The surface covered by the starting antibody Fv consisted of a helical stretch of mixed polar and nonpolar side chains, together with the charged C-terminal end of the target, a lysozyme inhibitor LprI N-terminal domain-containing protein from Burkholderiales. All structures and binding outcomes here were computed predictions, not measurements.

Target: MRQALFLSMLLAVTAASASALDDCRAQKQAEADIALCVETAQLRSTNHLRNLSNTTREAVSEETRSGKRRSRMREYRKLEARHVHERNTLCRKQTDPLERRACIADMNDAHAAELKRFME

Starting Fv: VH: QVQLVQSGAEVKKPGASVKVSCKASGYTFTSSYINWMRQAPGQGLEWMGWIDPGDGSTTYADKFQGRVTFTLDTSISTAYMELSRLRSDDTAVYYCARSGRIIRYFKYWGQGTLVTVSS VL: DVVMTQSPLSLPVTLGQPASISCRSSQSLVNNNGINLLHWYLQKPGQSPQLLIYLVDSRASGVPDRFSGSGSGTDFTLKISRVEAEDVGVYYCMQNVNNSSTFGQGTKLEIK

Folding the sequences together gives this model.
Amino acid sequence: MRQALFLSMLLAVTAASASALDDCRAQKQAEADIALCVETAQLRSTNHLRNLSNTTREAVSEETRSGKRRSRMREYRKLEARHVHERNTLCRKQTDPLERRACIADMNDAHAAELKRFME
Amino acid sequence: QVQLVQSGAEVKKPGASVKVSCKASGYTFTSSYINWMRQAPGQGLEWMGWIDPGDGSTTYADKFQGRVTFTLDTSISTAYMELSRLRSDDTAVYYCARSGRIIRYFKYWGQGTLVTVSS
Amino acid sequence: DVVMTQSPLSLPVTLGQPASISCRSSQSLVNNNGINLLHWYLQKPGQSPQLLIYLVDSRASGVPDRFSGSGSGTDFTLKISRVEAEDVGVYYCMQNVNNSSTFGQGTKLEIK
Repeated sequence: MRQALFLSMLLAVTAASASALDDCRAQKQAEADIALCVETAQLRSTNHLRNLSNTTREAVSEETRSGKRRSRMREYRKLEARHVHERNTLCRKQTDPLERRACIADMNDAHAAELKRFME
Repeated sequence: QVQLVQSGAEVKKPGASVKVSCKASGYTFTSSYINWMRQAPGQGLEWMGWIDPGDGSTTYADKFQGRVTFTLDTSISTAYMELSRLRSDDTAVYYCARSGRIIRYFKYWGQGTLVTVSS
Repeated sequence: DVVMTQSPLSLPVTLGQPASISCRSSQSLVNNNGINLLHWYLQKPGQSPQLLIYLVDSRASGVPDRFSGSGSGTDFTLKISRVEAEDVGVYYCMQNVNNSSTFGQGTKLEIK
């Protein structure tokens, strides 16, 4: 299950969705401008994910049945913990700072999509 | 797979009431809101309100406050919408749809129930 | 009540050309956590509405990538990069701020 999710996430980033680095290289010419674009993407993805995570936690907290609320909150916390662990593990392996920042942006965006599906 | 199945078409006289059912399957009924919308012929969508099957709480759009009542039978995963004191301009297709509590978009819709109000 | 205003209300488009639909709200659709609560639906002829885009820019499952959404606050846009025959129908934006929901008037897209 963890390995299958990991592979699915990697495939989604590489096959189905635009990457922050590819988008920034398509829009910018100079390496300094590409680097700023990627850093901006990382910051934007981090703020968006934080806001979405807060909204998700609020929505889960509104469940009035305490057993269901606790079960949903545990599931939510597992999704958050897995994301943080996988992002740190995968992105730390990128030796190029530009690729590392893009990795973080892409992992954050993929997790935001995961949270939206969790709320479905 | 999530599915919402509504009761069949109704023909009513002005002044009567109508009760439309919406039977849910494929998910935990108490985990999500049931929303009600309607659409008069040739017109746009109009939200009527929601009910929370978890605790029975409701919100009604101002236009329908006092005429519409949402109820539940959780033992058969079914929501009901009752509209009273019907007028000819209540002729519409009525829809139920599932949504979350905080982020309320409608991914799953019933097939619609035509209610015709004529003298 | 939050009023949702769509433009245009009628949108004839040549097959294969882009289309753009505007949705404007009378109030900000941003919740307490900075998330815009704006969604798009397509109602094809004779069918129930179907979710197209949720939370401004997230495509629902099965929706082609030629559909995209953007915007924030009070101004939102749905774009179709290349209109296909199956895209015919009425497009609705919808907000869900303050425990209520409000649809726009609808935009009828048709092939000319």

H: and L: mark the binder's heavy and light chains, each numbered sequentially, and target residues carry no prefix. Initially, CDR-H3 and CDR-L1 lay along the target from N51 to E62. CDR-L2 and the framework residue L:Y54 gathered around K116, while H:K107 formed a salt bridge with E120. Each mutant was compared with its parent, the best design up to that point.

The L:N33→Q + L:Y54→V mutant was predicted to bind the target far worse. In CDR-L1, L:N33 had hydrogen-bonded to N51, T55 and E58, while the L:Y54 ring had rested against K116. The mutant could not be placed reliably. A longer amide may have misaligned those bonds, or valine may have fallen short of the lysine, but the effects could not be separated.

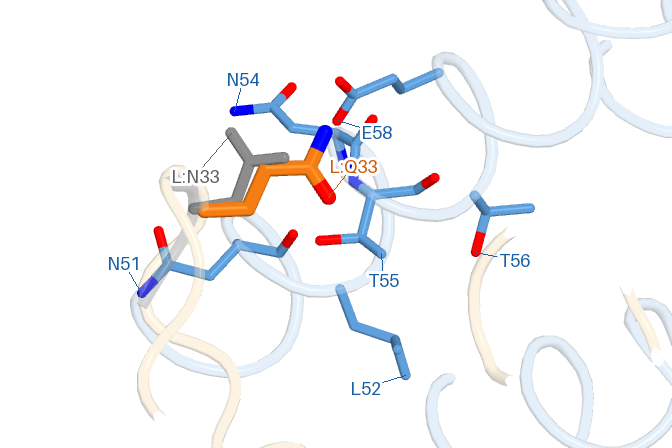
L:N33→Q laid onto the parent's pose, with the old side chain gray, the new one orange, and target residues including N51, T55 and E58 blue. Dashes in these pictures mark polar contacts in a single prediction; the text counts only contacts that most of the models share.

Compared with the parent, H:D55→S + L:S58→V produced much looser modelled binding. H:D55 in CDR-H2 had made no steady contact, whereas L:S58 in CDR-L2 had hydrogen-bonded to K116. Valine has no hydroxyl to offer, making it the likelier culprit, although no dependable complex emerged to support that.

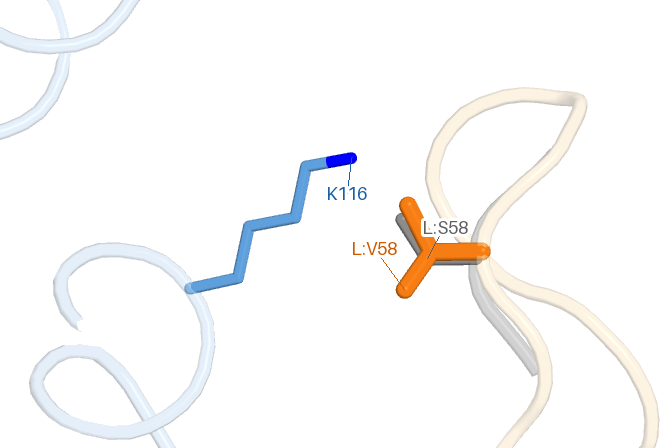
L:S58→V laid onto the parent's pose beside target K116.

H:I102→Y + L:S58→L severely hindered predicted binding, leaving no well-defined arrangement. H:I102 in CDR-H3 had packed against E58, A59 and E62, where a tyrosine might have been too bulky. Leucine also removed the serine hydroxyl beside K116, so either mutation could have been responsible.

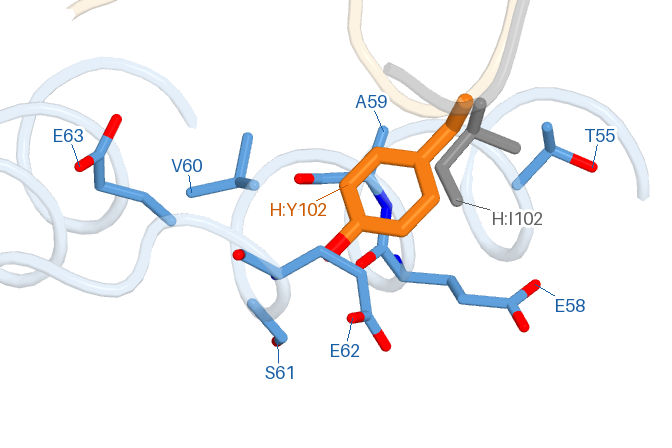
H:I102→Y laid onto the parent's pose near target E58, A59 and E62.

Judged against the parent, H:G100→R + H:I102→V conferred improved binding in the model. Where glycine had made no steady contact, H:R100 in CDR-H3 packed against A59 and M119 and hydrogen-bonded to the M119 backbone. Its long aliphatic stem and polar tip thus bridged the two parts of the site. H:V102 kept the isoleucine's partners and added packing against T55 and a backbone hydrogen bond to E62.

CDR-H1 also engaged the target loop, H:T28 bonding to E63 and both H:T30 and H:S31 to T64, although L:N33 lost its bond to E58. Neither mutation could be credited alone, and both were carried forward.

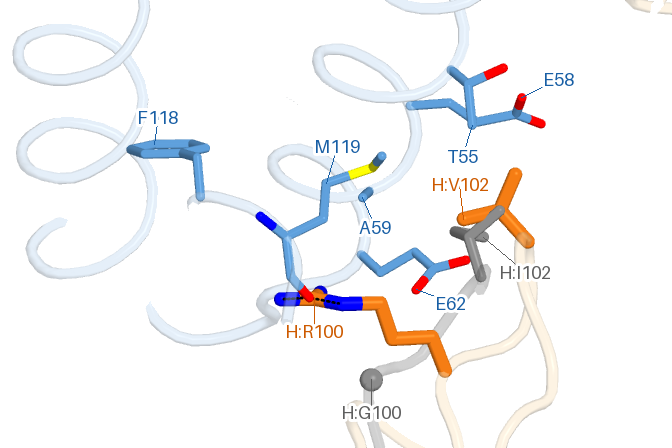
H:G100→R + H:I102→V with target T55, E58, A59, E62 and M119.

With L:Y54→K + L:S58→G, predicted affinity worsened sharply, and the model found no convincing placement. In the new parent, L:Y54 had packed against K116 and E120 and hydrogen-bonded to E120 and the backbone of K116 and R117. Lysine would have brought positive charge near two basic residues, while glycine removed the L:S58 side chain that had leaned on K116.

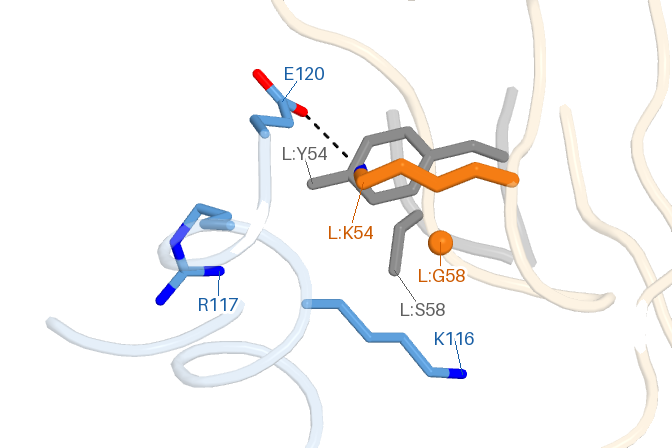
L:Y54→K + L:S58→G with target K116, R117 and E120.

Versus the parent, H:Y105→Q was predicted to bind worse. Glutamine preserved this CDR-H3 position's hydrogen bond to the M119 backbone, but H:R100 lost its packing against A59 and M119, and H:V102 came away from T55. The tyrosine's nonpolar bulk may have supported the loop in a way that a flexible, polar side chain could not.

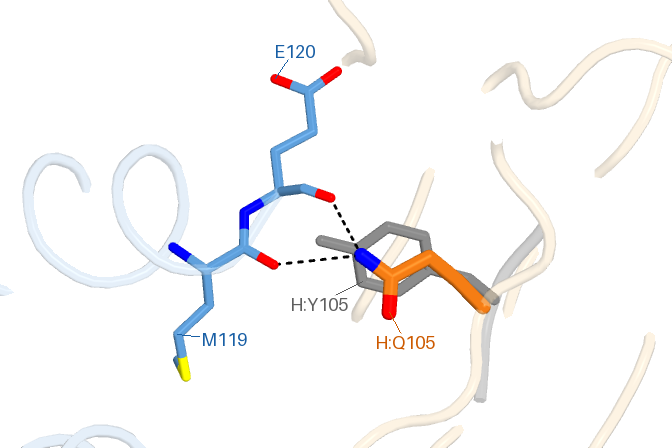
H:Y105→Q with target M119 and E120.

As for H:Y105→I + L:S58→D, this mutant bound far worse in the model and had no trustworthy pose. Isoleucine offered no side-chain replacement for the tyrosine's bond to the M119 backbone. Aspartate might have seemed a natural partner for K116, but L:D57 had paired with that lysine from the start, and an adjacent acid may have been unwelcome. This pair alone could not apportion the loss.

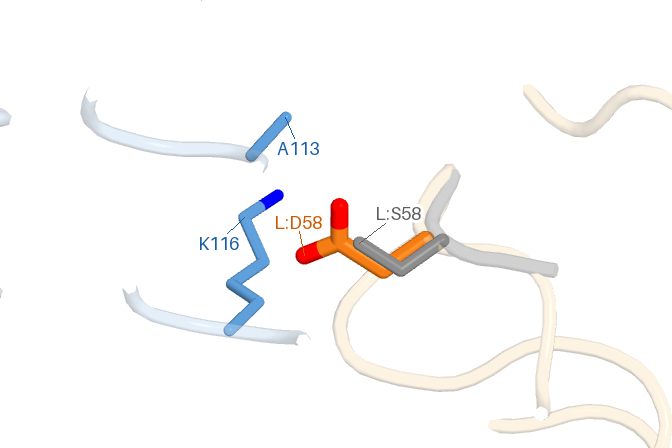
L:S58→D laid onto the parent's pose near target A113 and K116.

L:N96→S, when compared with the parent, produced tighter predicted binding. Neither asparagine nor serine at this CDR-L3 position made steady contact with the target, but H:I103 gained packing against M119. The effect was presumably indirect, perhaps because a smaller side chain let CDR-H3 settle differently. The mutation was kept.

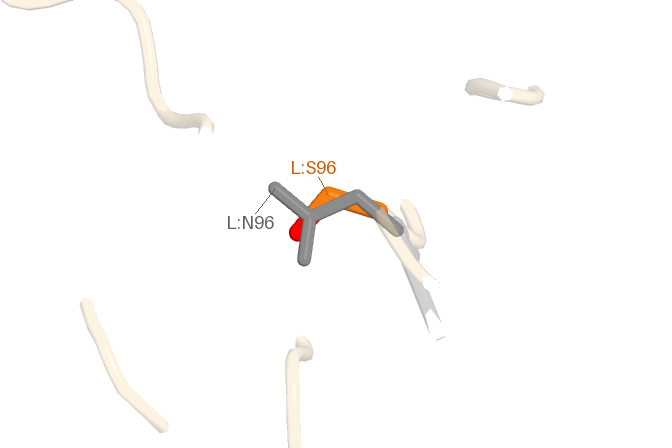
L:N96→S, with no target residue close enough to be drawn.

For this binder, H:T28→P greatly hindered computed binding. The CDR-H1 threonine had hydrogen-bonded to E63 and packed against E63 and R65, whereas proline kept only R65. H:T30 and H:S31 also lost their bonds to T64, and a new backbone bond from L:L55 to K116 did not compensate. Proline lacks a hydroxyl and restricts the backbone, so it probably disturbed its neighbours as well.

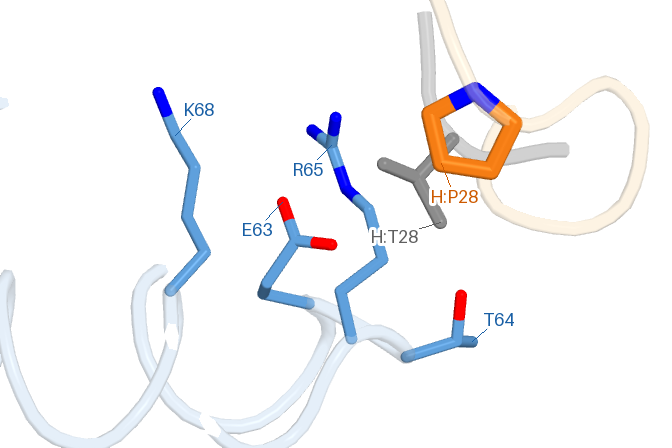
H:T28→P with target E63, T64, R65 and K68.

Judged against the parent, L:N33→E conferred greatly diminished predicted binding. The asparagine's backbone hydrogen bond to N51 disappeared, and glutamate only grazed N54 and T55. L:I35 came off N51 and L52, and H:I103 off M119. Extra length, possibly compounded by repulsion from E58, may have pushed CDR-L1 away from the helix.

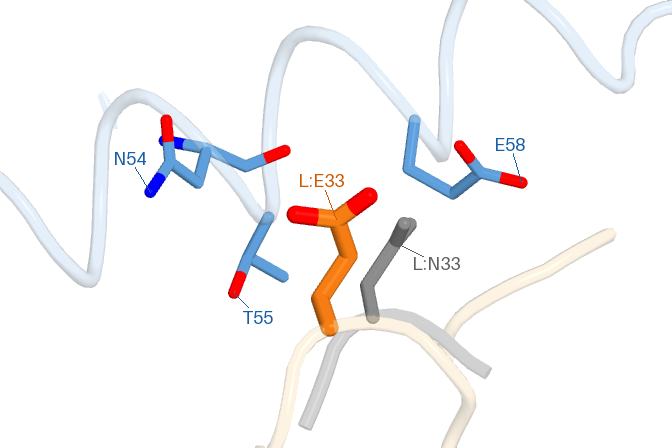
L:N33→E, with the parent laid onto the mutant's pose, near target N54, T55 and E58.

After L:L55→Y, computed affinity fell steeply. This CDR-L2 leucine had packed against K116, a good match for the aliphatic part of a lysine. A larger, rigid ring may not have fitted there, although the mutant's placement was too uncertain to show it.

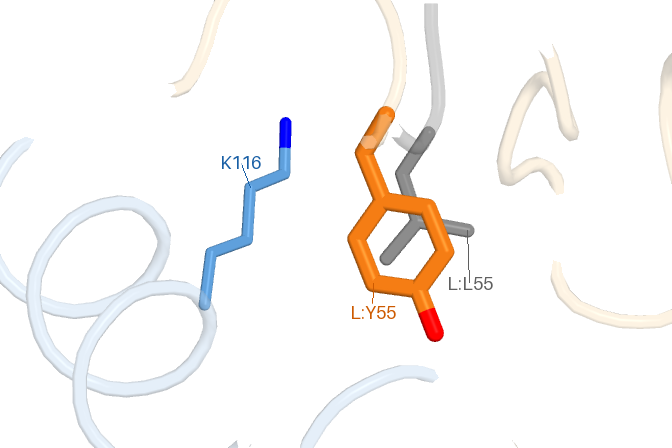
L:L55→Y beside target K116.

Versus the parent, H:S31→Y was expected to bind far worse. The CDR-H1 serine had hydrogen-bonded to E63 and T64, including the T64 backbone. No reliable complex formed in the model with tyrosine, whose hydroxyl sits much farther out and whose ring probably crowded this close approach between loops.

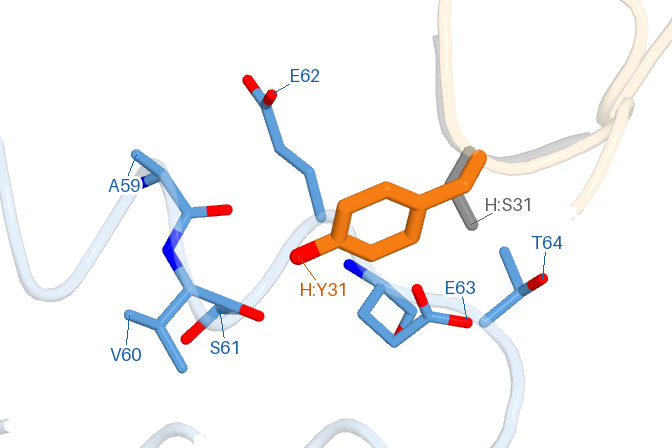
H:S31→Y laid onto the parent's pose near target E62, E63 and T64.

The L:S58→N mutant was predicted to bind much worse. Serine had nestled against K116, and with asparagine the model no longer settled on a binding mode. This isolated the position's sensitivity, since even a modestly larger polar residue was costly. It suggested a tight fit, and that losing this serine could have contributed to the earlier double mutants' losses.

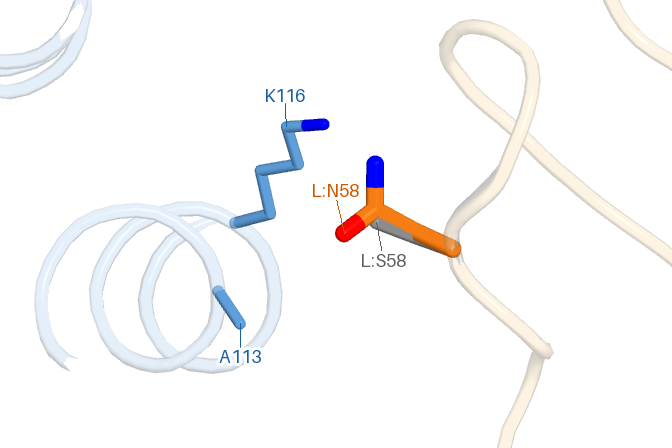
L:S58→N laid onto the parent's pose near target A113 and K116.

Compared with the parent, L:S58→Q + L:S61→R produced far looser modelled binding, without a credible pose. Besides enlarging the residue next to K116, it replaced L:S61 in CDR-L2, which had bonded to E120 through both backbone and side chain. Arginine could in principle pair with that glutamate, but its own effect could not be judged in this company.

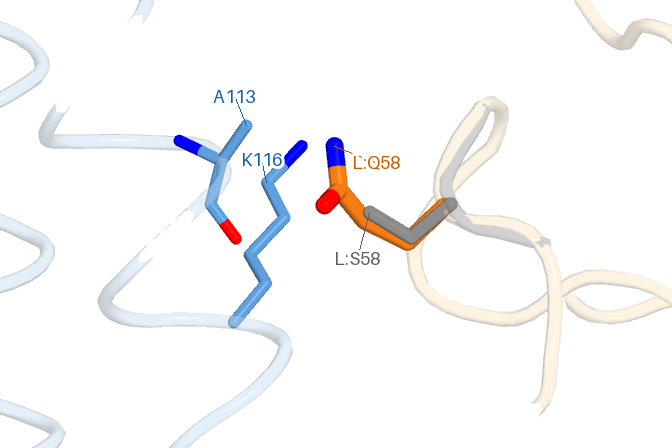
L:S58→Q laid onto the parent's pose near target A113 and K116.

H:S32→Y helped predicted binding and was carried forward. Neither residue at this CDR-H1 position touched the target steadily, so the contacts did not explain the gain. The ring may have steadied the binder's own loops, but that remained conjecture.

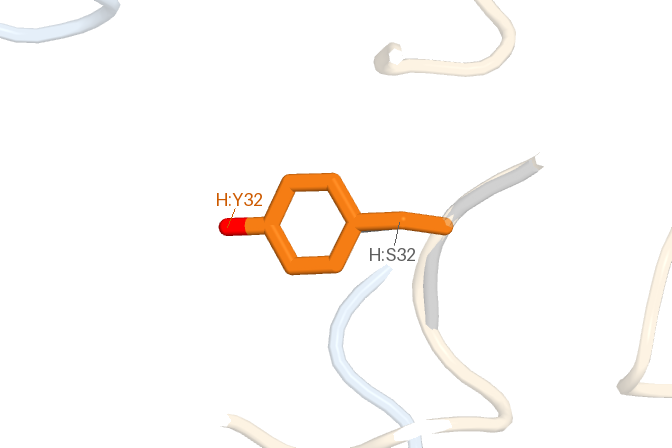
H:S32→Y, with no target residue near enough to be drawn.

Judged against the parent, H:T30→K conferred essentially no change in predicted binding. The CDR-H1 threonine had hydrogen-bonded to T64, whereas lysine merely brushed it. That bond appeared dispensable, perhaps because H:S31 also held T64. The parent was retained.

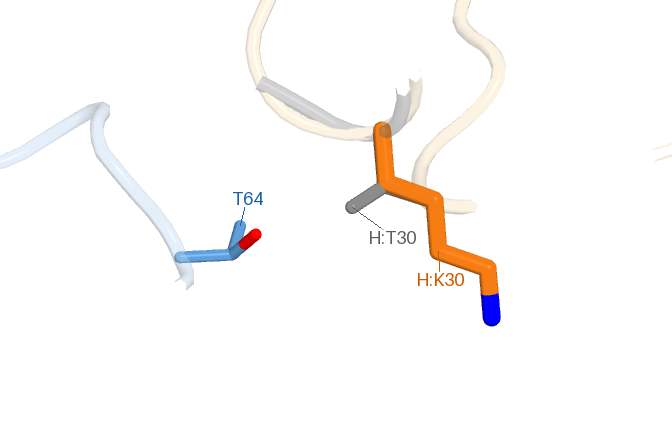
H:T30→K beside target T64.

With H:Y105→I + L:Y54→F, predicted affinity was roughly maintained, and the parent stayed unchanged. H:Y105 had bonded to the backbone of M119 and E120 and packed against E120, whereas isoleucine scarcely reached M119. L:F54 lost the tyrosine's hydrogen bonds but still packed against K116 and E120. Nonpolar bulk thus seemed to matter more than either hydroxyl. The result also pointed to L:S58→D as the likelier problem in the earlier pairing with H:Y105→I.

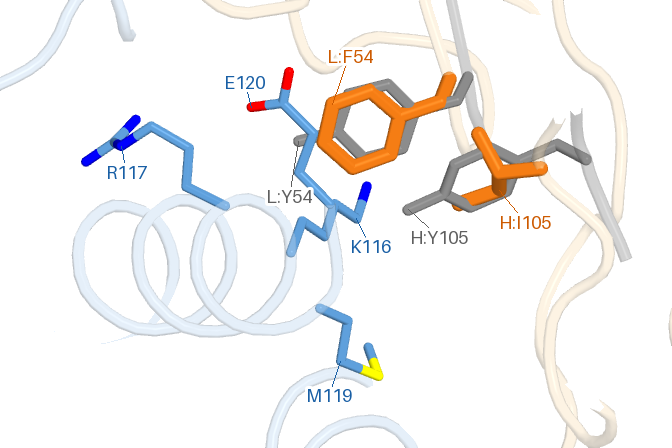
H:Y105→I + L:Y54→F with target K116, R117, M119 and E120.

The best design overall carried H:S32→Y + H:G100→R + H:I102→V + L:N96→S. It was predicted to bind far better than the starting Fv, with a confidently modelled interface.

Final Fv: VH: QVQLVQSGAEVKKPGASVKVSCKASGYTFTSYYINWMRQAPGQGLEWMGWIDPGDGSTTYADKFQGRVTFTLDTSISTAYMELSRLRSDDTAVYYCARSRRVIRYFKYWGQGTLVTVSS VL: DVVMTQSPLSLPVTLGQPASISCRSSQSLVNNNGINLLHWYLQKPGQSPQLLIYLVDSRASGVPDRFSGSGSGTDFTLKISRVEAEDVGVYYCMQSVNNSSTFGQGTKLEIK

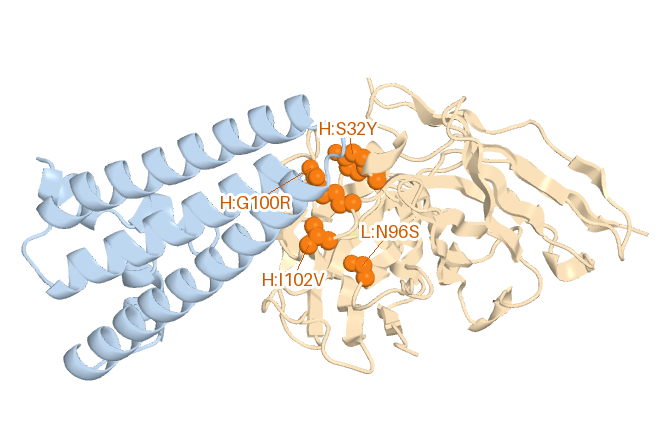
The whole final complex, with the target pale blue, the binder pale orange, and side chains that differ from the start as orange spheres.

The predictions favored a binder that spanned the target's helical face, the following loop and the C-terminal end. At the centre, they favored H:R100 reaching A59 and M119 together with a compact H:V102 against the helix, while H:I103 touched both T55 and M119. The loop at E63 and T64 suited small hydroxyl residues, H:T28 and H:S31, with more freedom at H:T30. Near N51, the short, neutral L:N33 was preferred alongside the nonpolar L:I35.

Around K116, the favored arrangement was an aromatic ring at L:54, leucine at L:55 and serine at L:58, with L:D57 supplying a salt bridge. H:K107 and L:S61 held E120, and H:105 appeared to need hydrophobic bulk. Away from direct contact, H:Y32 and L:S96 each helped. The predictions argued against proline at H:28, large rings at H:31 or L:55, glutamate at L:33 and glutamine at H:105. They argued most consistently against replacing L:S58, since every mutant lacking that serine had far weaker predicted binding.